# Substitutions in a minibinder against a Mycolicibacterium antitoxin-domain protein

The target is an antitoxin Xre/MbcA/ParS-like toxin-binding domain-containing protein from Mycolicibacterium: MTAAHSHLVDVAQRIRESAAALGAALDAVDVYIEPSVARAVQAERNLYDRIDAEFGLLTSTEAGRRMGSKSTAPRNLAAAVRRDKALLAIARGRQTLFPGFQFGADGRPLPVIRALRELADEAGWSESAVVQWLCAPTTYLDELRPVDLLAGQPERVLDAARRAWSVRW

The starting design is a 67-residue minibinder: SEADEEMRNEAEEKHEYLSNRLTELIELTGDGVQRALFIRTRKQVAAMFAEFFRAYPAYMRLVRANQ

The site includes a largely nonpolar helical face of the target, running from Ala4 to Leu26, and an arginine-rich region around Arg75, Arg82, Arg83 and Arg94. Both binder helices meet the nonpolar face, and the first also reaches the arginines. All structures and outcomes here are computed, so every effect on binding is a prediction.

Each trial modifies the best design so far, called the parent sequence. Substituted residues always belong to the binder.

## The first helix and the arginine-rich region

Trial 1 puts methionine in place of Ala11, which has no steady contact, and tryptophan in place of Tyr17, which hydrogen-bonds to target Asp27 and lies against Gly93 and Arg94. Predicted binding is greatly improved, and the variant becomes the parent sequence. Met11 reaches target Ala12 and Ile15, while Trp17 rests on target Gly23 and Arg94. Added buried surface probably outweighs the lost hydrogen bond, although the substitutions cannot be credited separately.

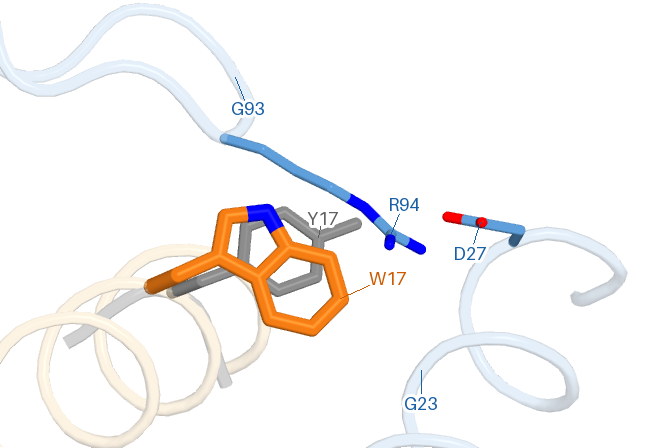
Tryptophan in place of Tyr17 near target Gly23, Asp27, Gly93 and Arg94, with the old side chain gray, the new one orange and target residues blue. Here and below, any dashes link polar atoms that lie close in one sampled model; the text counts only contacts that most of the models share.

Trial 2 places lysine at Glu12, which forms a salt bridge with target Arg83, and arginine at Glu13, which grazes target Ser60. The variant ranks far worse. Neither new residue finds a steady partner, the binder shifts, and its Glu2 and Glu6 lose contacts. Positive charge is probably unwelcome beside the target's arginines.

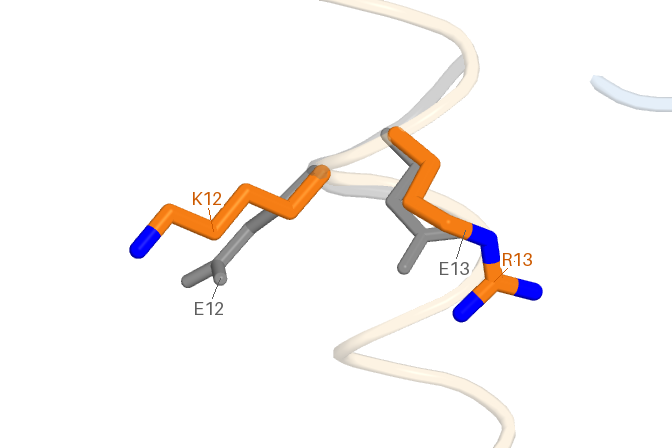
Lysine and arginine in place of Glu12 and Glu13, with the old binder overlaid on the new pose and no target residue close enough to draw.

Trial 3 introduces histidine for Glu2, aspartate for Arg8, and glutamine for both Asn9 and Leu28. On the target, Glu2 hydrogen-bonds to Ser71 and Asn76, Arg8 lies against Arg83, Asn9 hydrogen-bonds to Asn76 and Arg83, and Leu28 covers Ile33 and Val37. Predicted binding is sharply reduced. The binder has no reliable placement, perhaps because polar and nonpolar contacts are disturbed together.

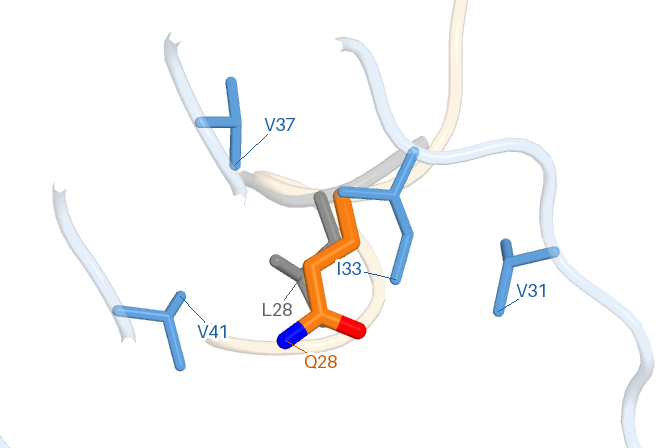
Glutamine in place of Leu28, overlaid on the parent pose near target Val31, Ile33, Val37 and Val41.

## Both helices along the nonpolar face

Trial 4 uses glutamine in place of Met7, aspartate in place of Lys14, threonine in place of Trp17 and asparagine in place of Phe52. Met7 and Phe52 both cover target Leu8 and Ala12, Lys14 brushes target Arg16, and Trp17 meets target Gly23 and Arg94. This combination ranks far worse. Its position is uncertain, plausibly because polar groups replace large hydrophobic ones.

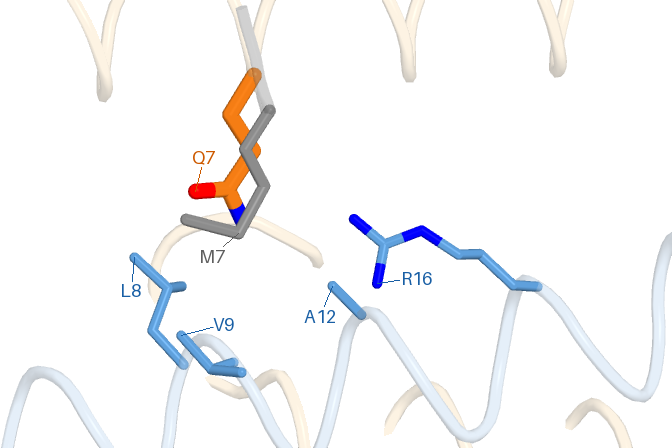
Glutamine in place of Met7, overlaid on the parent pose near target Leu8, Val9, Ala12 and Arg16.

In trial 5, arginine replaces Asn9, the partner of target Asn76 and Arg83, and alanine replaces Phe52, which covers target Leu8, Val11 and Ala12. Predicted binding falls steeply. No convincing complex emerges; charge repulsion at position 9 or a gap at 52 could be responsible.

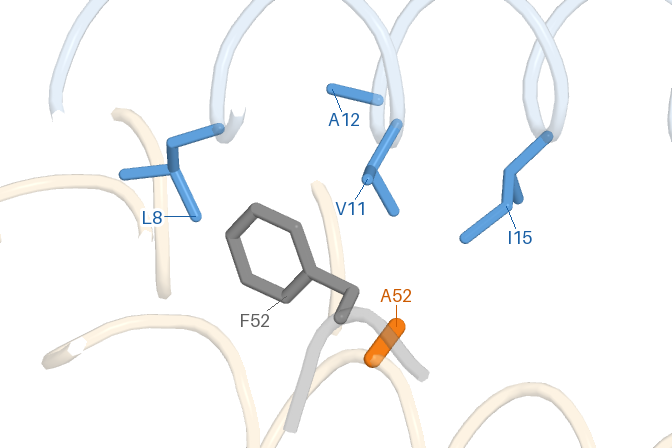
Alanine in place of Phe52, overlaid on the parent pose near target Leu8, Val11, Ala12 and Ile15.

Trial 6 puts leucine in place of both Phe52 and Tyr59, which flank target Leu8, with Tyr59 also touching target Ala4 and His5. The result ranks far worse. The binding mode is unresolved even though leucine is hydrophobic, suggesting that at least one position needs the size or flatness of a ring.

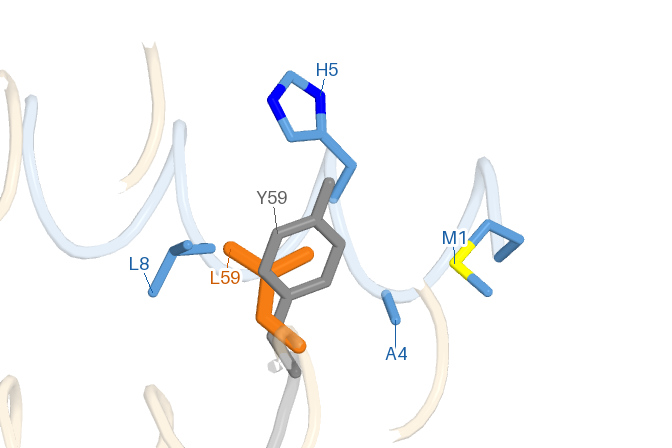
Leucine in place of Tyr59, overlaid on the parent pose near target Met1, Ala4, His5 and Leu8.

Trial 7 substitutes leucine for Met7, histidine for Asn9, threonine for Trp17 and leucine for Thr41. The old residues contact target Leu8, Val9 and Ala12; Asn76, Ala79 and Arg83; Gly23 and Arg94; and Leu22, respectively. Predicted binding is much reduced. Leu7 keeps target Leu8 and Ala12, and Leu41 keeps target Leu22, but His9 and Thr17 make no lasting contact. These losses, with others at binder Glu2 and Glu6, suggest a loosened first helix.

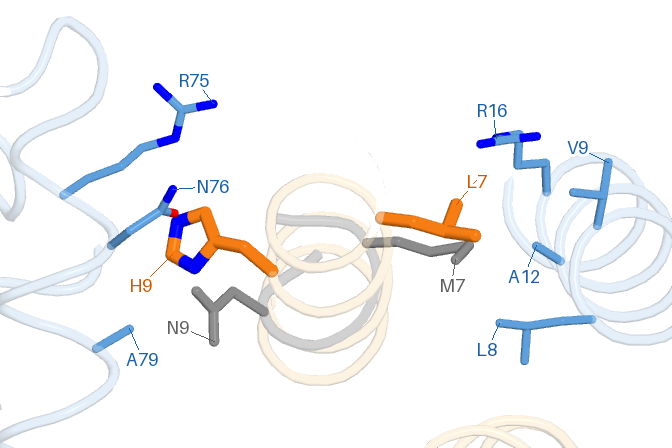
Leucine and histidine in place of Met7 and Asn9, near target Leu8, Val9, Ala12, Arg16, Arg75, Asn76 and Ala79.

Trial 8 shortens Glu6 and Glu12 to aspartate, with leucine in place of Glu10 and phenylalanine in place of Met48. Glu6, Glu10 and Glu12 pair with target Arg75, Arg16 and Arg83, respectively, while Met48 lies on target Ile15 and Ser18. The design ranks far worse. It has no dependable pose. Aspartate keeps the charge but may lack the reach, and the other substitutions could also contribute.

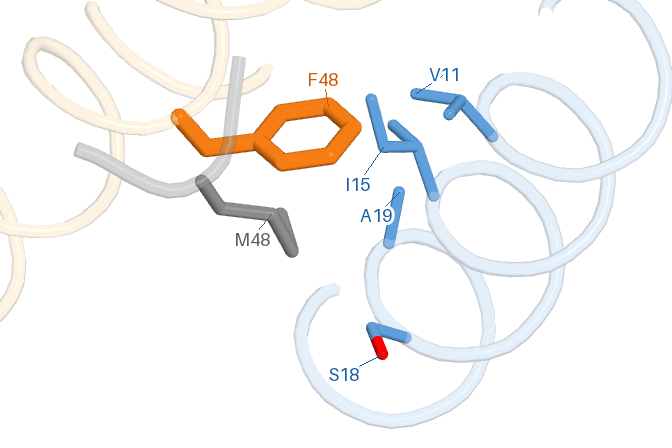
Phenylalanine in place of Met48, overlaid on the parent pose near target Val11, Ile15, Ser18 and Ala19.

Trial 9 has phenylalanine in place of Leu18, which meets target Ala19 and Leu22, and alanine in place of Met48, over target Ile15 and Ser18. A large reduction in predicted binding follows. The binder cannot be placed with confidence; crowding at 18 and a cavity at 48 are both plausible.

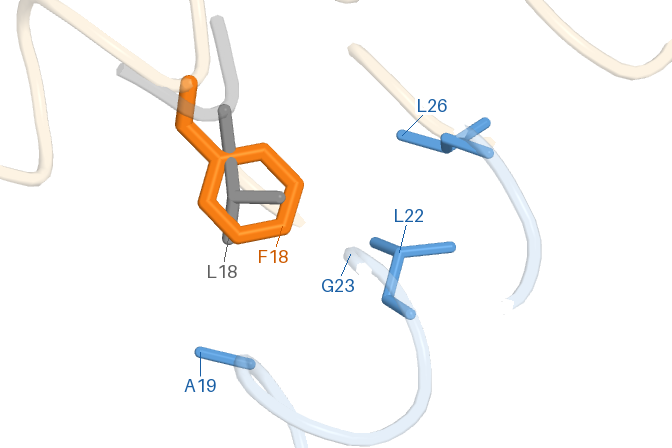
Phenylalanine in place of Leu18, overlaid on the parent pose near target Ala19, Leu22, Gly23 and Leu26.

## Salt bridges and the interface rim

Trial 10 puts glutamine in place of Glu12 and lysine in place of Glu51, which pair with target Arg83 and Arg14, respectively. The variant ranks worse. Gln12 has no stable partner, and Lys51 only skims target Val11. Because glutamine nearly matches glutamate in shape, lost charge pairing is a likely explanation.

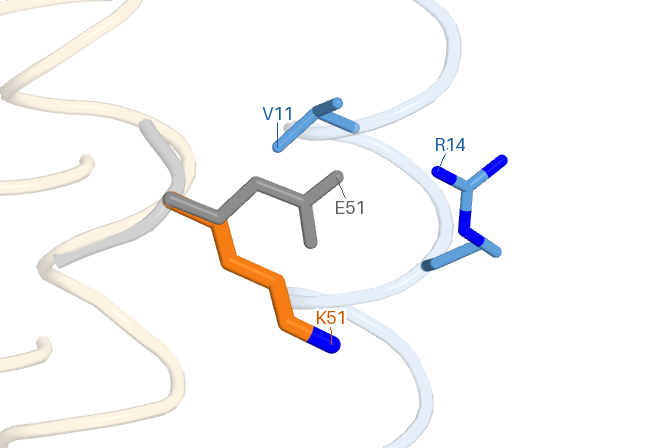
Lysine in place of Glu51, near target Val11 and Arg14.

Trial 11 sets asparagine in place of Glu16, the salt-bridge partner of target Arg82, and leucine in place of Phe38, which covers target Val29 and Val31. Predicted binding is greatly reduced. Asn16 loses the bridge and Leu38 merely brushes target Leu26. Binder Glu13 gains a bridge to target Arg75, apparently too little to compensate.

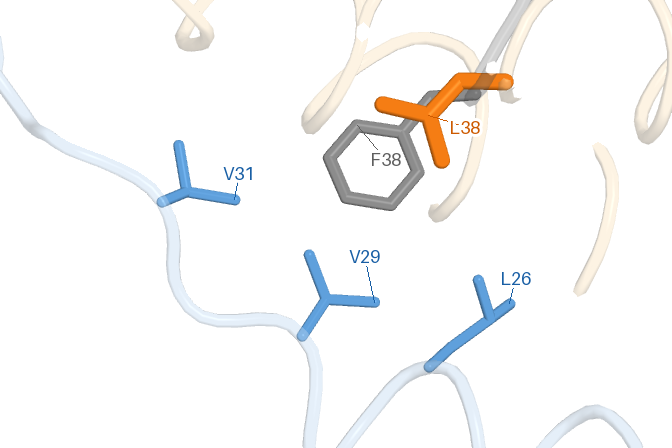
Leucine in place of Phe38, near target Leu26, Val29 and Val31.

## The second helix near target Leu8

Trial 12 introduces leucine for Val45, glutamate for Phe52, tryptophan for Tyr56 and leucine for Tyr59. Val45 lightly touches target Leu22, while the aromatic residues surround target Leu8. The combination ranks far worse. No credible arrangement is found, and a charge against the nonpolar face is one probable cause.

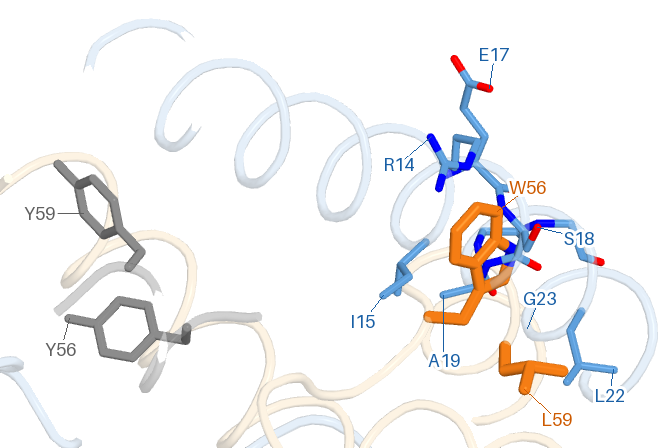
Leucine and tryptophan in place of Tyr59 and Tyr56, overlaid on the parent pose, with target residues including Arg14, Ile15, Ser18 and Leu22.

## The first helix and its neighbors

Trial 13 uses lysine for Glu5, alanine for Arg8, glycine for Asn9 and asparagine for Gln34. On the target, Glu5 grazes Asn76, Arg8 meets Arg83, Asn9 bonds to both, and Gln34 hydrogen-bonds to the Asp30 backbone. Predicted binding drops sharply. The placement is unreliable; glycine offers no side-chain contacts and may also destabilize the helix.

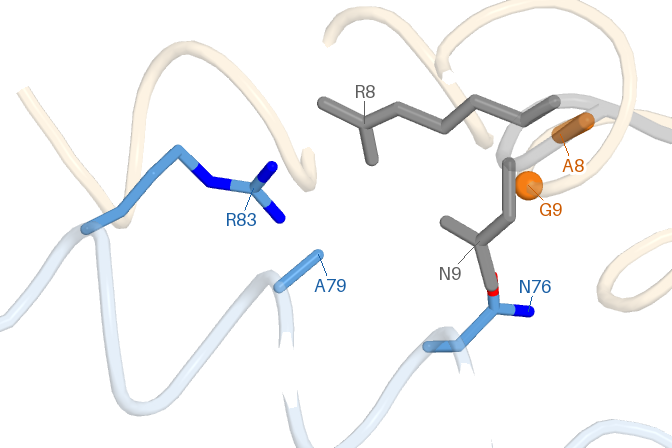
Glycine and alanine in place of Asn9 and Arg8, near target Asn76, Ala79 and Arg83.

Trial 14 places tyrosine at Met11, which lies on target Ala12 and Ile15, and phenylalanine at Gln34, which bonds to the backbone of target Asp30. This pair ranks far worse. Without a trustworthy pose the cause is unclear, but a rigid ring may not fit where flexible methionine does.

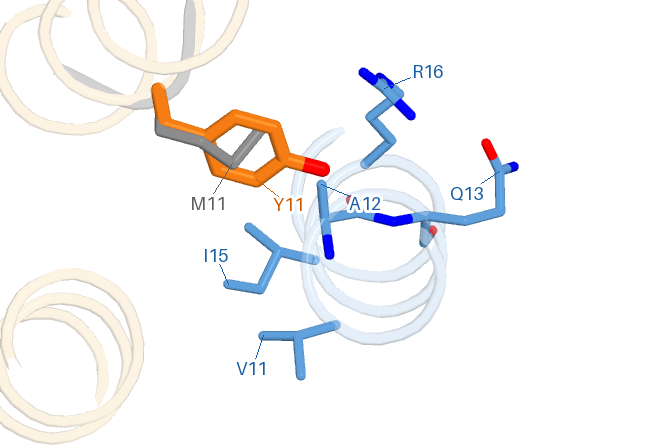
Tyrosine in place of Met11, overlaid on the parent pose near target Val11, Ala12, Gln13, Ile15 and Arg16.

Trial 15 combines aspartate for Arg8, glutamine for Asn9, isoleucine for Leu22 and phenylalanine for Ala55. Arg8 and Asn9 contact target Arg83, binder Leu22 meets target Leu26, and Ala55 skims target Leu8. Predicted binding is strongly reduced. The complex is again ill-defined. As in trial 3, removing the like charge beside target Arg83 does not rescue the combination.

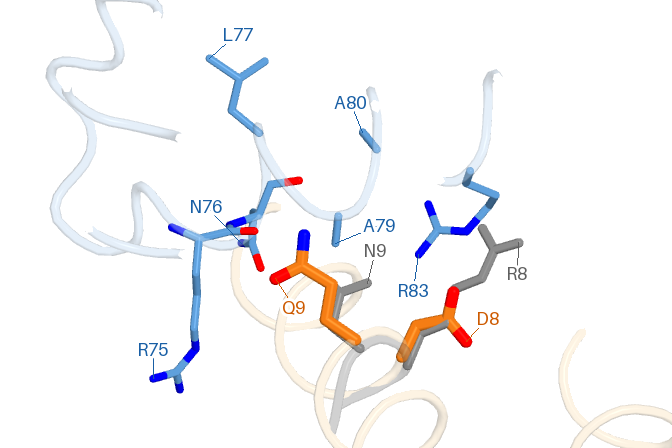
Glutamine and aspartate in place of Asn9 and Arg8, overlaid on the parent pose near target residues including Asn76, Ala79 and Arg83.

Trial 16 introduces threonine for Asn9, leucine for Glu13, glutamate for Lys14 and glutamine for His15. Asn9 bonds to target Asn76 and Arg83, Glu13 and Lys14 graze target Ser60 and Arg16, respectively, and His15 has no steady contact. The variant ranks better and becomes the parent sequence.

Thr9 keeps the hydrogen bond to target Asn76 and rests against target Arg75 and Ala79. Leu13 meets target Arg75 and Thr96, Glu14 forms a salt bridge with target Arg94, and Gln15 remains unengaged. Binder Trp17 leaves target Gly23 and gains a hydrogen bond to Thr96. Closer packing and better charge matching probably act together.

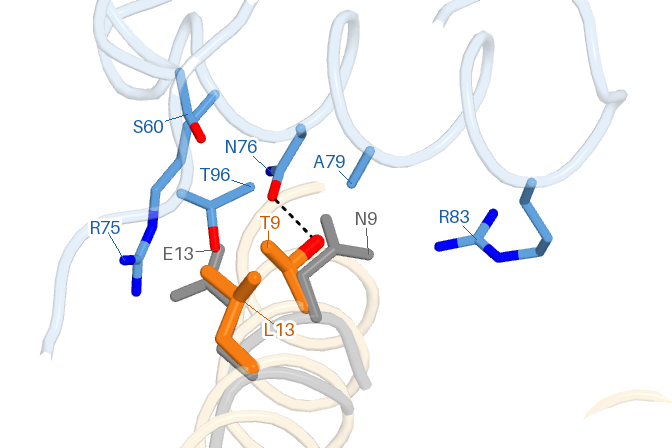
Threonine and leucine in place of Asn9 and Glu13, near target Ser60, Arg75, Asn76, Ala79, Arg83 and Thr96.

## Contacts spanning both helices

Trial 17 puts glutamine in place of Glu5, which lies against target Asn76, and tyrosine in place of Phe49, which meets target Ile15. Predicted binding is reduced. Tyr49 keeps its contact, while Gln5 loosens. Binder Glu14 loses its bridge to target Arg94, and Trp17 trades target Thr96 for Gly23. These indirect changes may matter, but the local contacts do not explain them.

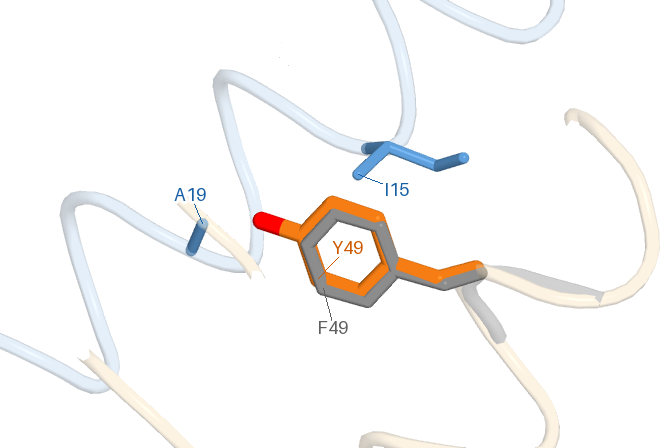
Tyrosine in place of Phe49, near target Ile15 and Ala19.

Trial 18 substitutes alanine for Leu13, glutamate for Leu25, glutamine for Phe52 and aspartate for Tyr59. Leu13 touches target Arg75 and Thr96, Leu25 meets target Leu26, and both rings cover target Leu8. The design ranks far worse. No well-supported pose remains, probably because nonpolar packing is removed across the interface.

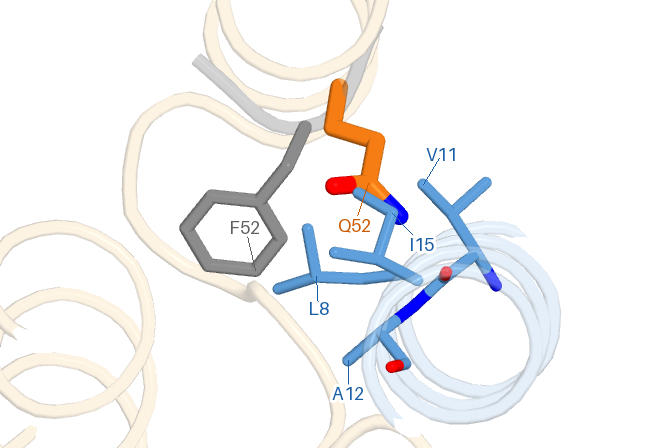
Glutamine in place of Phe52, overlaid on the parent pose near target Leu8, Val11, Ala12 and Ile15.

## The interface as a whole

The best design comes from trial 16 and carries Met11 and Trp17 from trial 1, together with Thr9, Leu13, Glu14 and Gln15. It ranks far better than the starting design, with a confidently predicted interface.

Its sequence is: SEADEEMRTEMELEQEWLSNRLTELIELTGDGVQRALFIRTRKQVAAMFAEFFRAYPAYMRLVRANQ

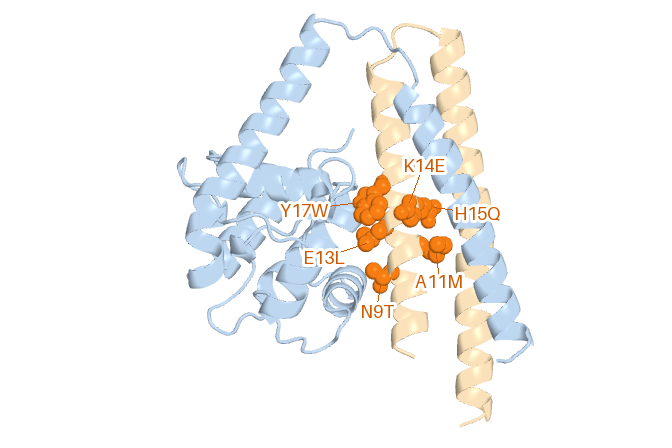
The final complex, with the target pale blue, the binder pale orange and side chains that differ from the start as orange spheres.

Every trial combines substitutions, so preferences at single positions are inferences. Along the target's nonpolar helix, the predictions favor continuous hydrophobic cover: binder rings at 52, 56 and 59 around target Leu8, methionines at 7, 11 and 48 near target Ala12 and Ile15, and leucines at 18, 22 and 25 over target Leu22 and Leu26. Binder Leu28 and Phe38 extend this cover to target Ile33, Val37 and Val29.

Around it, the predictions favor glutamates at binder positions 6, 10, 12, 14, 16 and 51, paired with target Arg75, Arg16, Arg83, Arg94, Arg82 and Arg14, respectively. They also favor a compact hydrogen-bonding residue at 9 for target Asn76, leucine at 13 against target Arg75, and tryptophan at 17 against target Arg94.

They argue against neutralizing, shortening or reversing those glutamates, shrinking Phe52 or making it polar, and placing rings at binder positions 11 or 18.